User: How can a small protein grip a mostly helical surface where aromatic rings lie among charged and polar side chains? The target is a DeoR/GlpR family DNA-binding transcription regulator from Alteromonadaceae.

Target: MKATNPKIKLIKETLITNGSVNVLTLAKDLSVSEVSIRKYLSELEKQQFCIRTHGGAVLVQQVSRANDVLAFDQKKADIAALAASLIPAGARIILDSGTTTAQMLPFLQKIPNLVVMTNSLPVATALTEYSKNATVLMCGGTWDPMSQSFQGQMSEKMIASYNFEMAFVGASGIDLAQGTTTFHELTKLSQVMSTVSEQTIVLAESNKLSKKMPNLELPWANISTLVTDNLINEDAVHQIEQKGVVVRTTSQKEK

Starting 63-residue minibinder: MKYTDLDDPKDLNLDKYELVFKMKQKDDGSTSVARVYLSKDGEYIAVVYKEDGKEKARVYDLN

Backbone model:
Amino acid sequence: MKATNPKIKLIKETLITNGSVNVLTLAKDLSVSEVSIRKYLSELEKQQFCIRTHGGAVLVQQVSRANDVLAFDQKKADIAALAASLIPAGARIILDSGTTTAQMLPFLQKIPNLVVMTNSLPVATALTEYSKNATVLMCGGTWDPMSQSFQGQMSEKMIASYNFEMAFVGASGIDLAQGTTTFHELTKLSQVMSTVSEQTIVLAESNKLSKKMPNLELPWANISTLVTDNLINEDAVHQIEQKGVVVRTTSQKEK
Amino acid sequence: MKYTDLDDPKDLNLDKYELVFKMKQKDDGSTSVARVYLSKDGEYIAVVYKEDGKEKARVYDLN
């Protein structure tokens, strides 16, 4: 006898509503054991609905939107334009997969003699189509359909055999004390990208400060510049600057 | 990087611009194409896109 489990349905609804769940809280609310809650969350993680944390799970939103990698977004474009303005002619750069870093591509078109590495198939495809004078380096590896990118040990080894002037990475969340945060399974490649680059530039909308992600991705010590929108709290800017990070914010041209 | 919004994309003098990139976009559940132009003097990038069913332009000053 197989029926839809009403407790799994409630857990899914809580994940959608709150973005995260806690095992102890769910066990109390649903009147089940913690062992049962962990089993349900592990099944939902297997279905890629959430990612397990030490005490619960978080909803998978960023991964489930992989097909929108190159979709234009005006707010992200403003951040991406500012990030691209940091790139000198002839630079060697690496672009992480992600929707905010992908918005840089239109603004790279003005930069002569660029060398760009990426692990994102949509980004590499667009670069080869539009970027006549750029050298495009495609990082291969194991295909991940959720991010539309190549991942894994071979990707890490290929990136580690190169040096870059700048790495451009996104963030799923920002912790003021620690740095960027993300889902555990995506942290390694951005860490390698940072290691092989003279500068690491993080592109993130300011709302990432209110998002709690389970794992540290890049500590502030490994970040050169945060590029964000002008809605960021000024106190947050000061705290981040105290970590040695340059903060750049978007602006509209004055009259 | 600073930008200026144009009320009417027809105010772009496209004779001074070259189309350099296209991106898909979603606007109210439909799909459209944002068009990216680089000025021939290299000083501006103009993005023509849809918002709330209307075409708009944002011009980024590259200086």
């Amino acid at each position: 006898m197989k029926a839809t489990n009403p407790k799994i349905k409630l857990i899914k609804e809580t994940l959608i509503t709150n973005g995260s769940v806690n095992v102890l809280t769910l066990a109390k609310d649903l009147s089940v054991s913690e062992v049962s809650i962990r089993k349900y969350l592990s099944e939902l993680e297997k279905q890629q609905f959430c990612i397990r944390t030490h005490g619960g799970a978080v909803l998978v939103q960023q991964v489930s939107r992989a097909n929108d990698v190159l979709a234009f977004d005006q707010k992200k474009a403003d951040i991406a334009a500012l990030a691209a303005s940091l790139i000198p002619a002839g630079a060697r750069i690496i672009l992480d997969s992600g929707t905010t870093t992908a918005q840089m591509l239109p603004f790279l078109q003005k930069i002569p003699n660029l060398v760009v590495m990426t692990n994102s198939l949509p980004v590499a495809t667009a670069l080869t189509e539009y970027s006549k004078n750029a050298t495009v380096l495609m990082c291969g590896g194991t295909w991940d359909p959720m991010s539309q990118s190549f991942q894994g040990q071979m990707s890490e080894k290929m990136i580690a055999s190169y040096n870059f002037e700048m790495a451009f990475v996104g963030a799923s969340g920002i912790d003021l004390a620690q740095g960027t945060t993300t889902f555990h399974e995506l942290t390694k490649l951005s860490q390698v990208m940072s290691t092989v680059s003279e500068q690491t530039i993080v592109l993130a909308e300011s709302n990432k400060l209110s998002k709690k992600m389970p794992n540290l991705e890049l500590p502030w010590a490994n970040i050169s510049t945060l590029v964000t929108d002008n809605l960021i709290n000024e106190d947050a800017v000061h705290q981040i600057e105290q970590k040695g990070v340059v903060v750049r914010t978007t602006s509209q041209k004055e009259k | 990087m600073k930008y200026t919004d144009l009320d009417d994309p027809k105010d772009l003098n496209l004779d001074k611009y070259e189309l350099v990139f296209k991106m898909k976009q979603k606007d109210d559940g439909s799909t459209s194409v944002a068009r990216v132009y680089l000025s021939k003097d290299g000083e501006y990038i103009a993005v023509v896109y849809k918002e709330d069913g209307k075409e708009k332009a944002r011009v980024y000053d590259l200086n």

Model: It has to cover greasy patches while leaving polar groups with partners or water. Every structure and binding effect discussed here is computed, not measured.

User: Binder Y3, in the first strand, rests against target Q252, and K24, in the second, shares a backbone hydrogen bond with target F72. Would Y3A with K24L help or hurt the interaction?

Model: Hurt, by prediction, so the starting design remains the current lead. L24 keeps the backbone bond and reaches target N67, but A3 only grazes the target's tail. Losing the large ring probably costs packing, though neither replacement is tested alone.

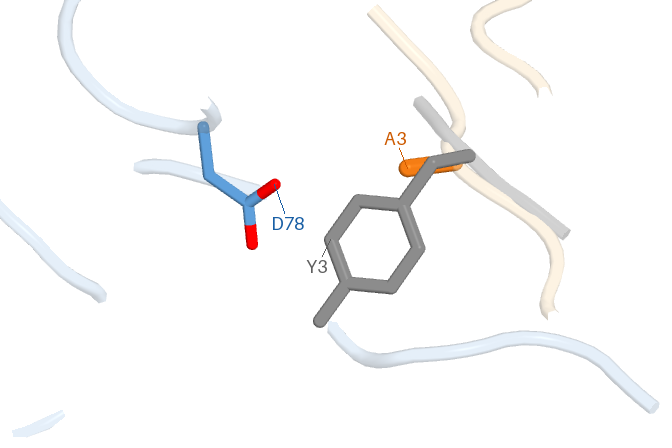
Y3A near target D78, with the old binder overlaid on the new pose, the old side chain gray, the new orange and the target blue. Throughout, dashed lines are the polar contacts of just the one model drawn; only those that persist from model to model count as bonds in the text.

User: Binder K2 brushes target S251, and I45, in the fourth strand, meets target F107. Is K2S with I45T expected to increase affinity?

Model: Yes, an increase is expected, and this becomes the current lead. S2 settles against target K253, while binder V47 joins T45 on target F107. Removing a positive charge near the lysine-bearing tail may help, as may a smaller neighbor for F107.

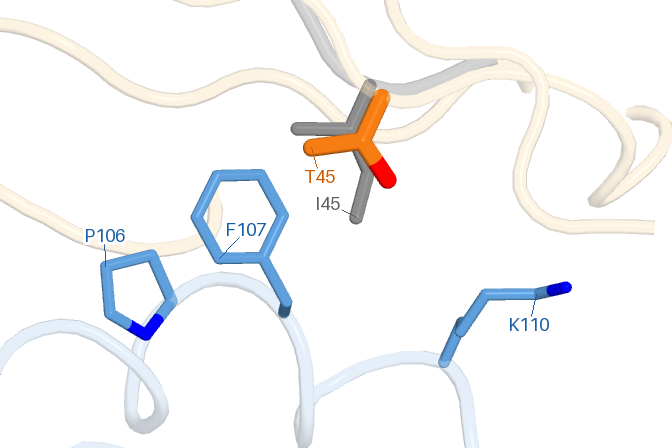
I45T with target P106, F107 and K110.

User: Binder V20, in the second strand, touches target Q109. Does V20I strengthen binding when combined with S2K and T45L, at those contacts with target K253 and F107?

Model: No, predicted binding gets much weaker. I20 and L45 keep their partners, but K2 shifts to target E254, and binder Y3 loses a backbone bond to target K253. The restored lysine may unsettle the tail, although the bulkier replacements could also contribute.

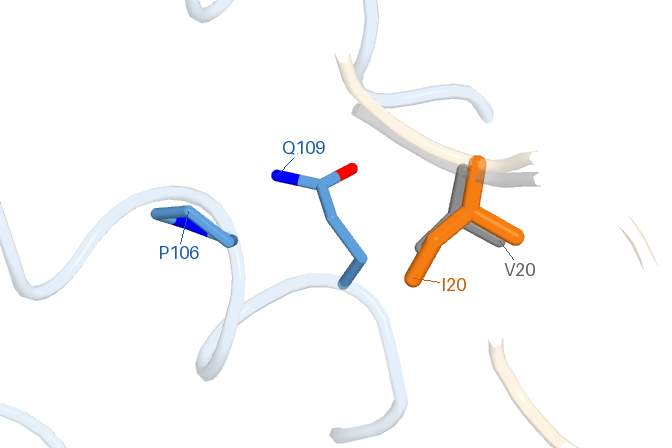
V20I beside target P106 and Q109.

User: Binder loop residues D7 and G42 have no lasting target contact. Can you tell me whether D7A with G42A damages the interface?

Model: No, binding is predicted to hold, and the current lead stays. A7 still has no steady partner and A42 only skims target K110, so both seem peripheral.

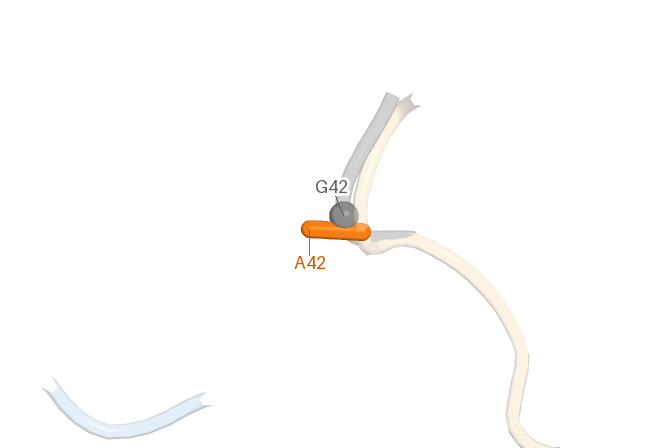
G42A, with no target residue near enough to draw.

User: Binder Y3 lies against target D78, S251 and Q252 and bonds to the K253 backbone. Binder loop residue Q25 touches target F72. Does Y3M with Q25L compromise recognition?

Model: Yes, modelled recognition is compromised. L25 still meets F72, and M3 keeps D78, but its backbone bond moves to target E254. The rearranged tail or the greasier loop may be responsible, despite a new salt bridge from binder D5 to target K253.

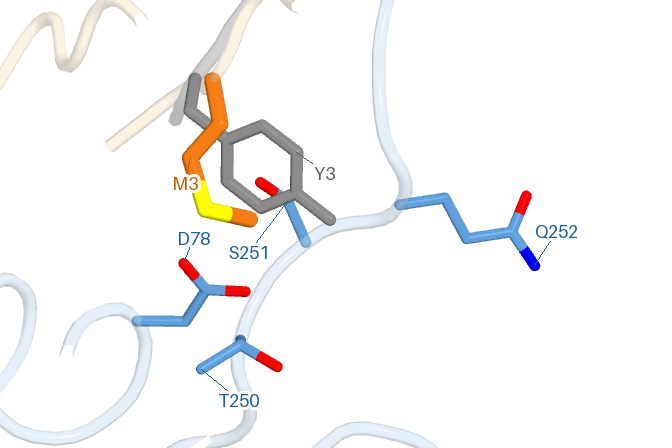
Y3M among target D78, T250, S251 and Q252.

User: Binder F21, in the second strand, nestles among target L105, P106, Q109 and Y130, while binder L38 and L62 touch target K110. Can I order F21L, L38H and L62Y together without worrying about losing binding?

Model: Yes, predicted binding holds steady, though the current lead is kept. L21 loses Q109, H38 hydrogen-bonds to the target P106 backbone, and Y62 retains K110. The new bond may offset reduced packing.

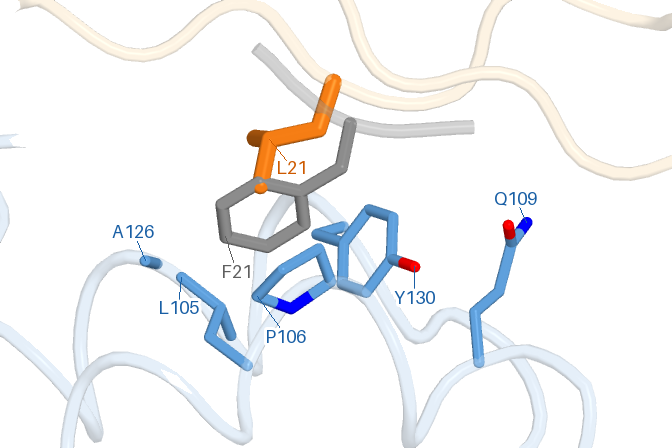
F21L facing target L105, P106, Q109, A126 and Y130.

User: In the binder's loops, G42 lacks a steady partner and L62 leans on target K110. Would G42V with L62I help or hurt?

Model: Neither, really, in the predictions, so they are not carried forward. Both new side chains touch K110, but contact with a flexible lysine probably adds little.

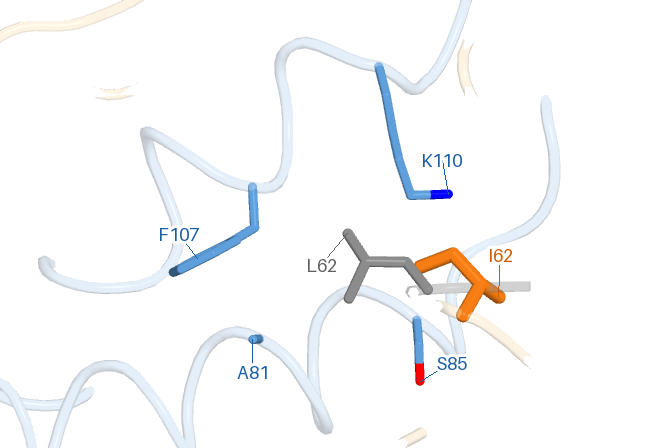
L62I near target A81, S85, F107 and K110.

User: Binder R58, in the fifth strand, touches target Q74 and forms a salt bridge with target D78. Is R58N, with F21Y at the patch around target Y130, expected to increase affinity?

Model: No; a large decrease is expected. N58 hardly reaches either partner, Y21 loses target Q109, and binder Y3 loses its backbone bond to target K253. The missing salt bridge is a plausible cause, but the added hydroxyl may also suit that largely greasy patch poorly.

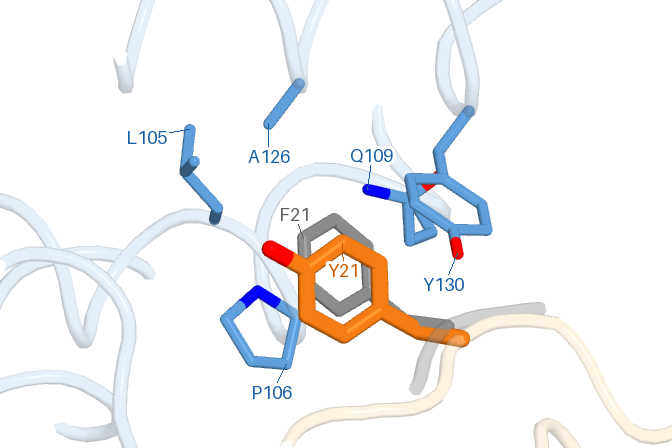
F21Y with target L105, P106, Q109, A126 and Y130.

User: Binder Y60, also in the fifth strand, hydrogen-bonds to target D78 and contacts target A81 and F107. Binder V20 meets target Q109. Does V20S with Y60F strengthen binding?

Model: No, computed binding gets far weaker. F60 preserves the ring contacts but cannot donate the hydrogen bond, and S20 scarcely reaches Q109. Covering a carboxylate while removing its partner is probably costly, though the lost valine packing may matter too.

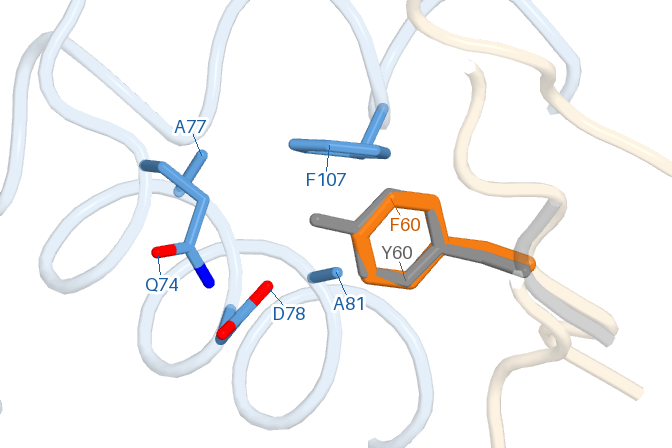
Y60F beside target Q74, A77, D78, A81 and F107.

User: Can you tell me whether F21L, at the patch around target Y130, damages the interface when paired with G42A, at the binder's unengaged loop glycine?

Model: Yes, predicted binding suffers. L21 again loses target Q109, binder M23 loses target L70, and A42 just brushes target K110. Since G42A is tolerated alongside D7A, leucine is the likelier cause, here without possible compensation from H38 or Y62.

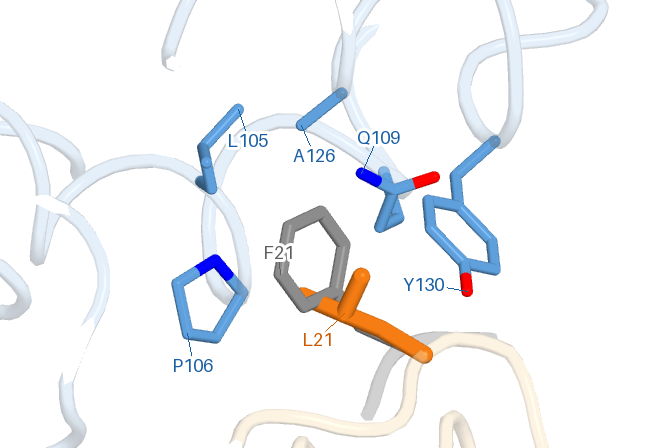
F21L amid target L105, P106, Q109, A126 and Y130.

User: Binder V36, in the third strand, touches target P106, while K24 bonds to the target F72 backbone and F21 occupies the same patch as before. Does combining F21M, K24P and V36Y compromise recognition?

Model: No, modelled recognition improves, making this the current lead. Y36 spans target F72, P106 and F107. M21 keeps the phenylalanine's partners, including target Q109, which leucine and tyrosine lose. P24 retains the backbone bond and adds target N67 and L70. Broader packing probably explains the gain, but no replacement can be credited alone.

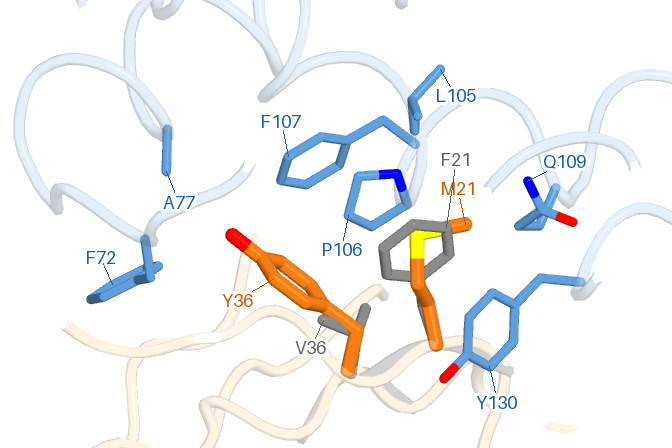
F21M and V36Y with target F72, L105, P106, F107, Q109 and Y130.

User: Binder loop residue K26 touches target A71, and L38, in the third strand, meets target K110. Can I order K26P with L38Q without losing binding?

Model: Yes, binding is expected to hold steady, leaving the current lead in place. Both replacements keep their partners, suggesting tolerant positions. Binder T4 and D5 let go of target K255 without evident cost.

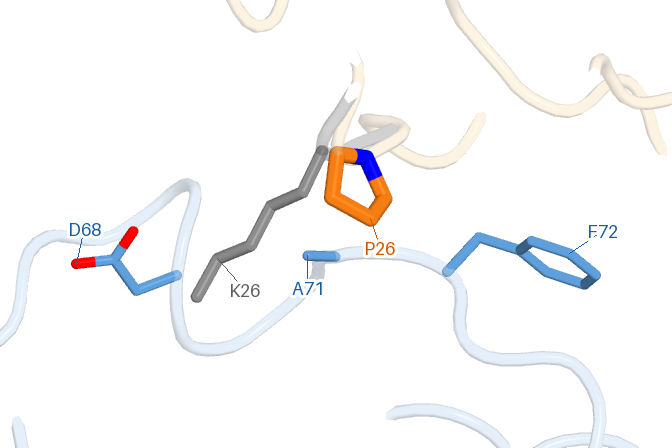
K26P near target D68, A71 and F72.

User: In the binder's third strand, A34 touches target F72, and Y36 bridges target F72, P106 and F107. Would A34P with Y36M help or hurt?

Model: Hurt, and badly, by prediction. P34 still meets F72, but M36 loses F107 and binder M21 loses target Q109. Methionine may cover the aromatic patch less well, and proline, lacking a backbone amide hydrogen, may disturb the sheet here.

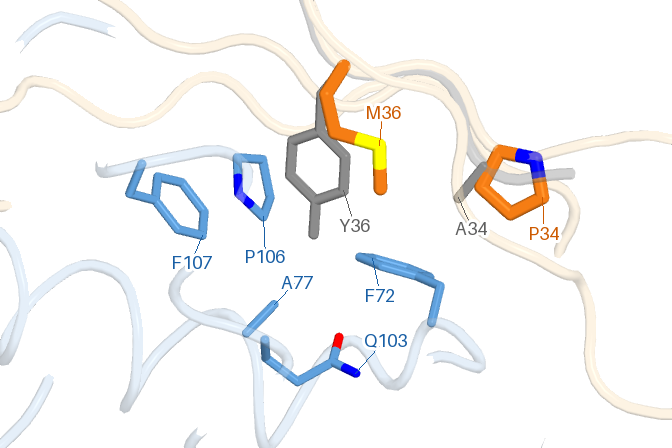
Y36M and A34P with target F72, A77, Q103, P106 and F107.

User: Binder V20 contacts target Q109, and V47, in the fourth strand, contacts target F72. Is V20L with V47E expected to increase affinity?

Model: No; a steep decrease is expected. L20 adds target P106 and E47 hydrogen-bonds to target Q74, but the glutamate also sits close to target D78. Repulsion and partial burial of charge probably outweigh the added contacts, although leucine's effect is not isolated.

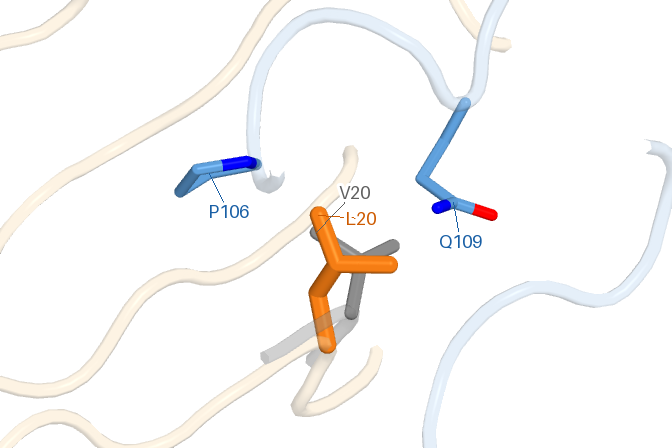
V20L against target P106 and Q109.

User: Binder Y3 touches target D78 and pairs with the tail, E18 in the second strand forms a salt bridge with target K132, and Q25 meets target F72. Does combining Y3M, E18Q and Q25N strengthen binding?

Model: No, predicted binding stays about the same, so the current lead stands. Q18 loses the salt bridge and N25 only grazes F72, suggesting that both contacts are dispensable. M3 keeps the backbone bond to target K253 this time, which may explain why methionine is tolerated here.

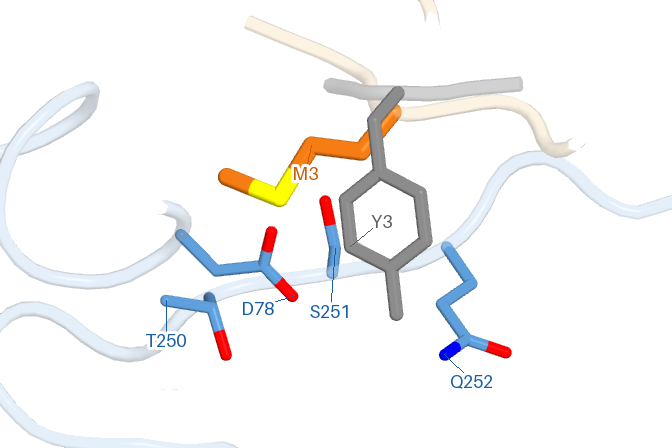
Y3M alongside target D78, T250, S251 and Q252.

User: Which design is best overall?

Model: The one carrying K2S, F21M, K24P, V36Y and I45T, predicted to bind far better than the start, with a confidently modelled interface.

Final design: MSYTDLDDPKDLNLDKYELVMKMPQKDDGSTSVARYYLSKDGEYTAVVYKEDGKEKARVYDLN

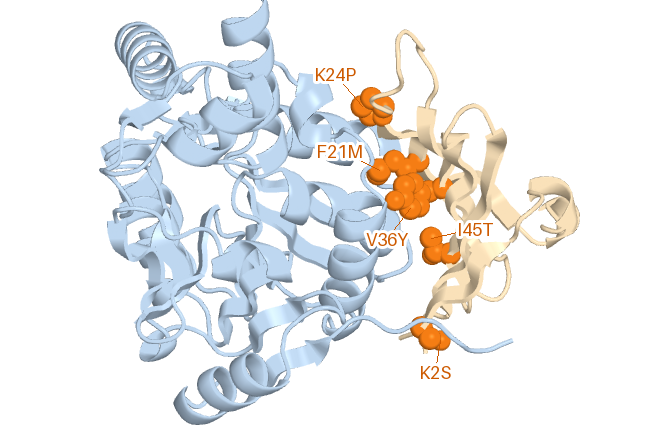
The final complex, with the target pale blue, the binder pale orange and side chains that differ from the start as orange spheres.

User: What does this target want from a binder?

Model: The predictions favor a sheet that covers target F72, P106 and F107, with tyrosine at binder position 36 and small, uncharged neighbors A34, T45 and V47. They favor methionine or phenylalanine at 21, reaching target Q109 and Y130, with V20 alongside and P24 near target L70. Binder R58 and Y60 supply a positive charge and a hydroxyl for target D78, while S2 and Y3 hold the target's tail. Binder positions 26, 38, 42 and 62 appear more forgiving.

Because replacements come in groups, individual preferences remain inferences. The predictions argue against stripping target D78 of its polar partners, placing an acid at binder position 47, shrinking 3 or 20, or combining proline at 34 with loss of the ring at 36.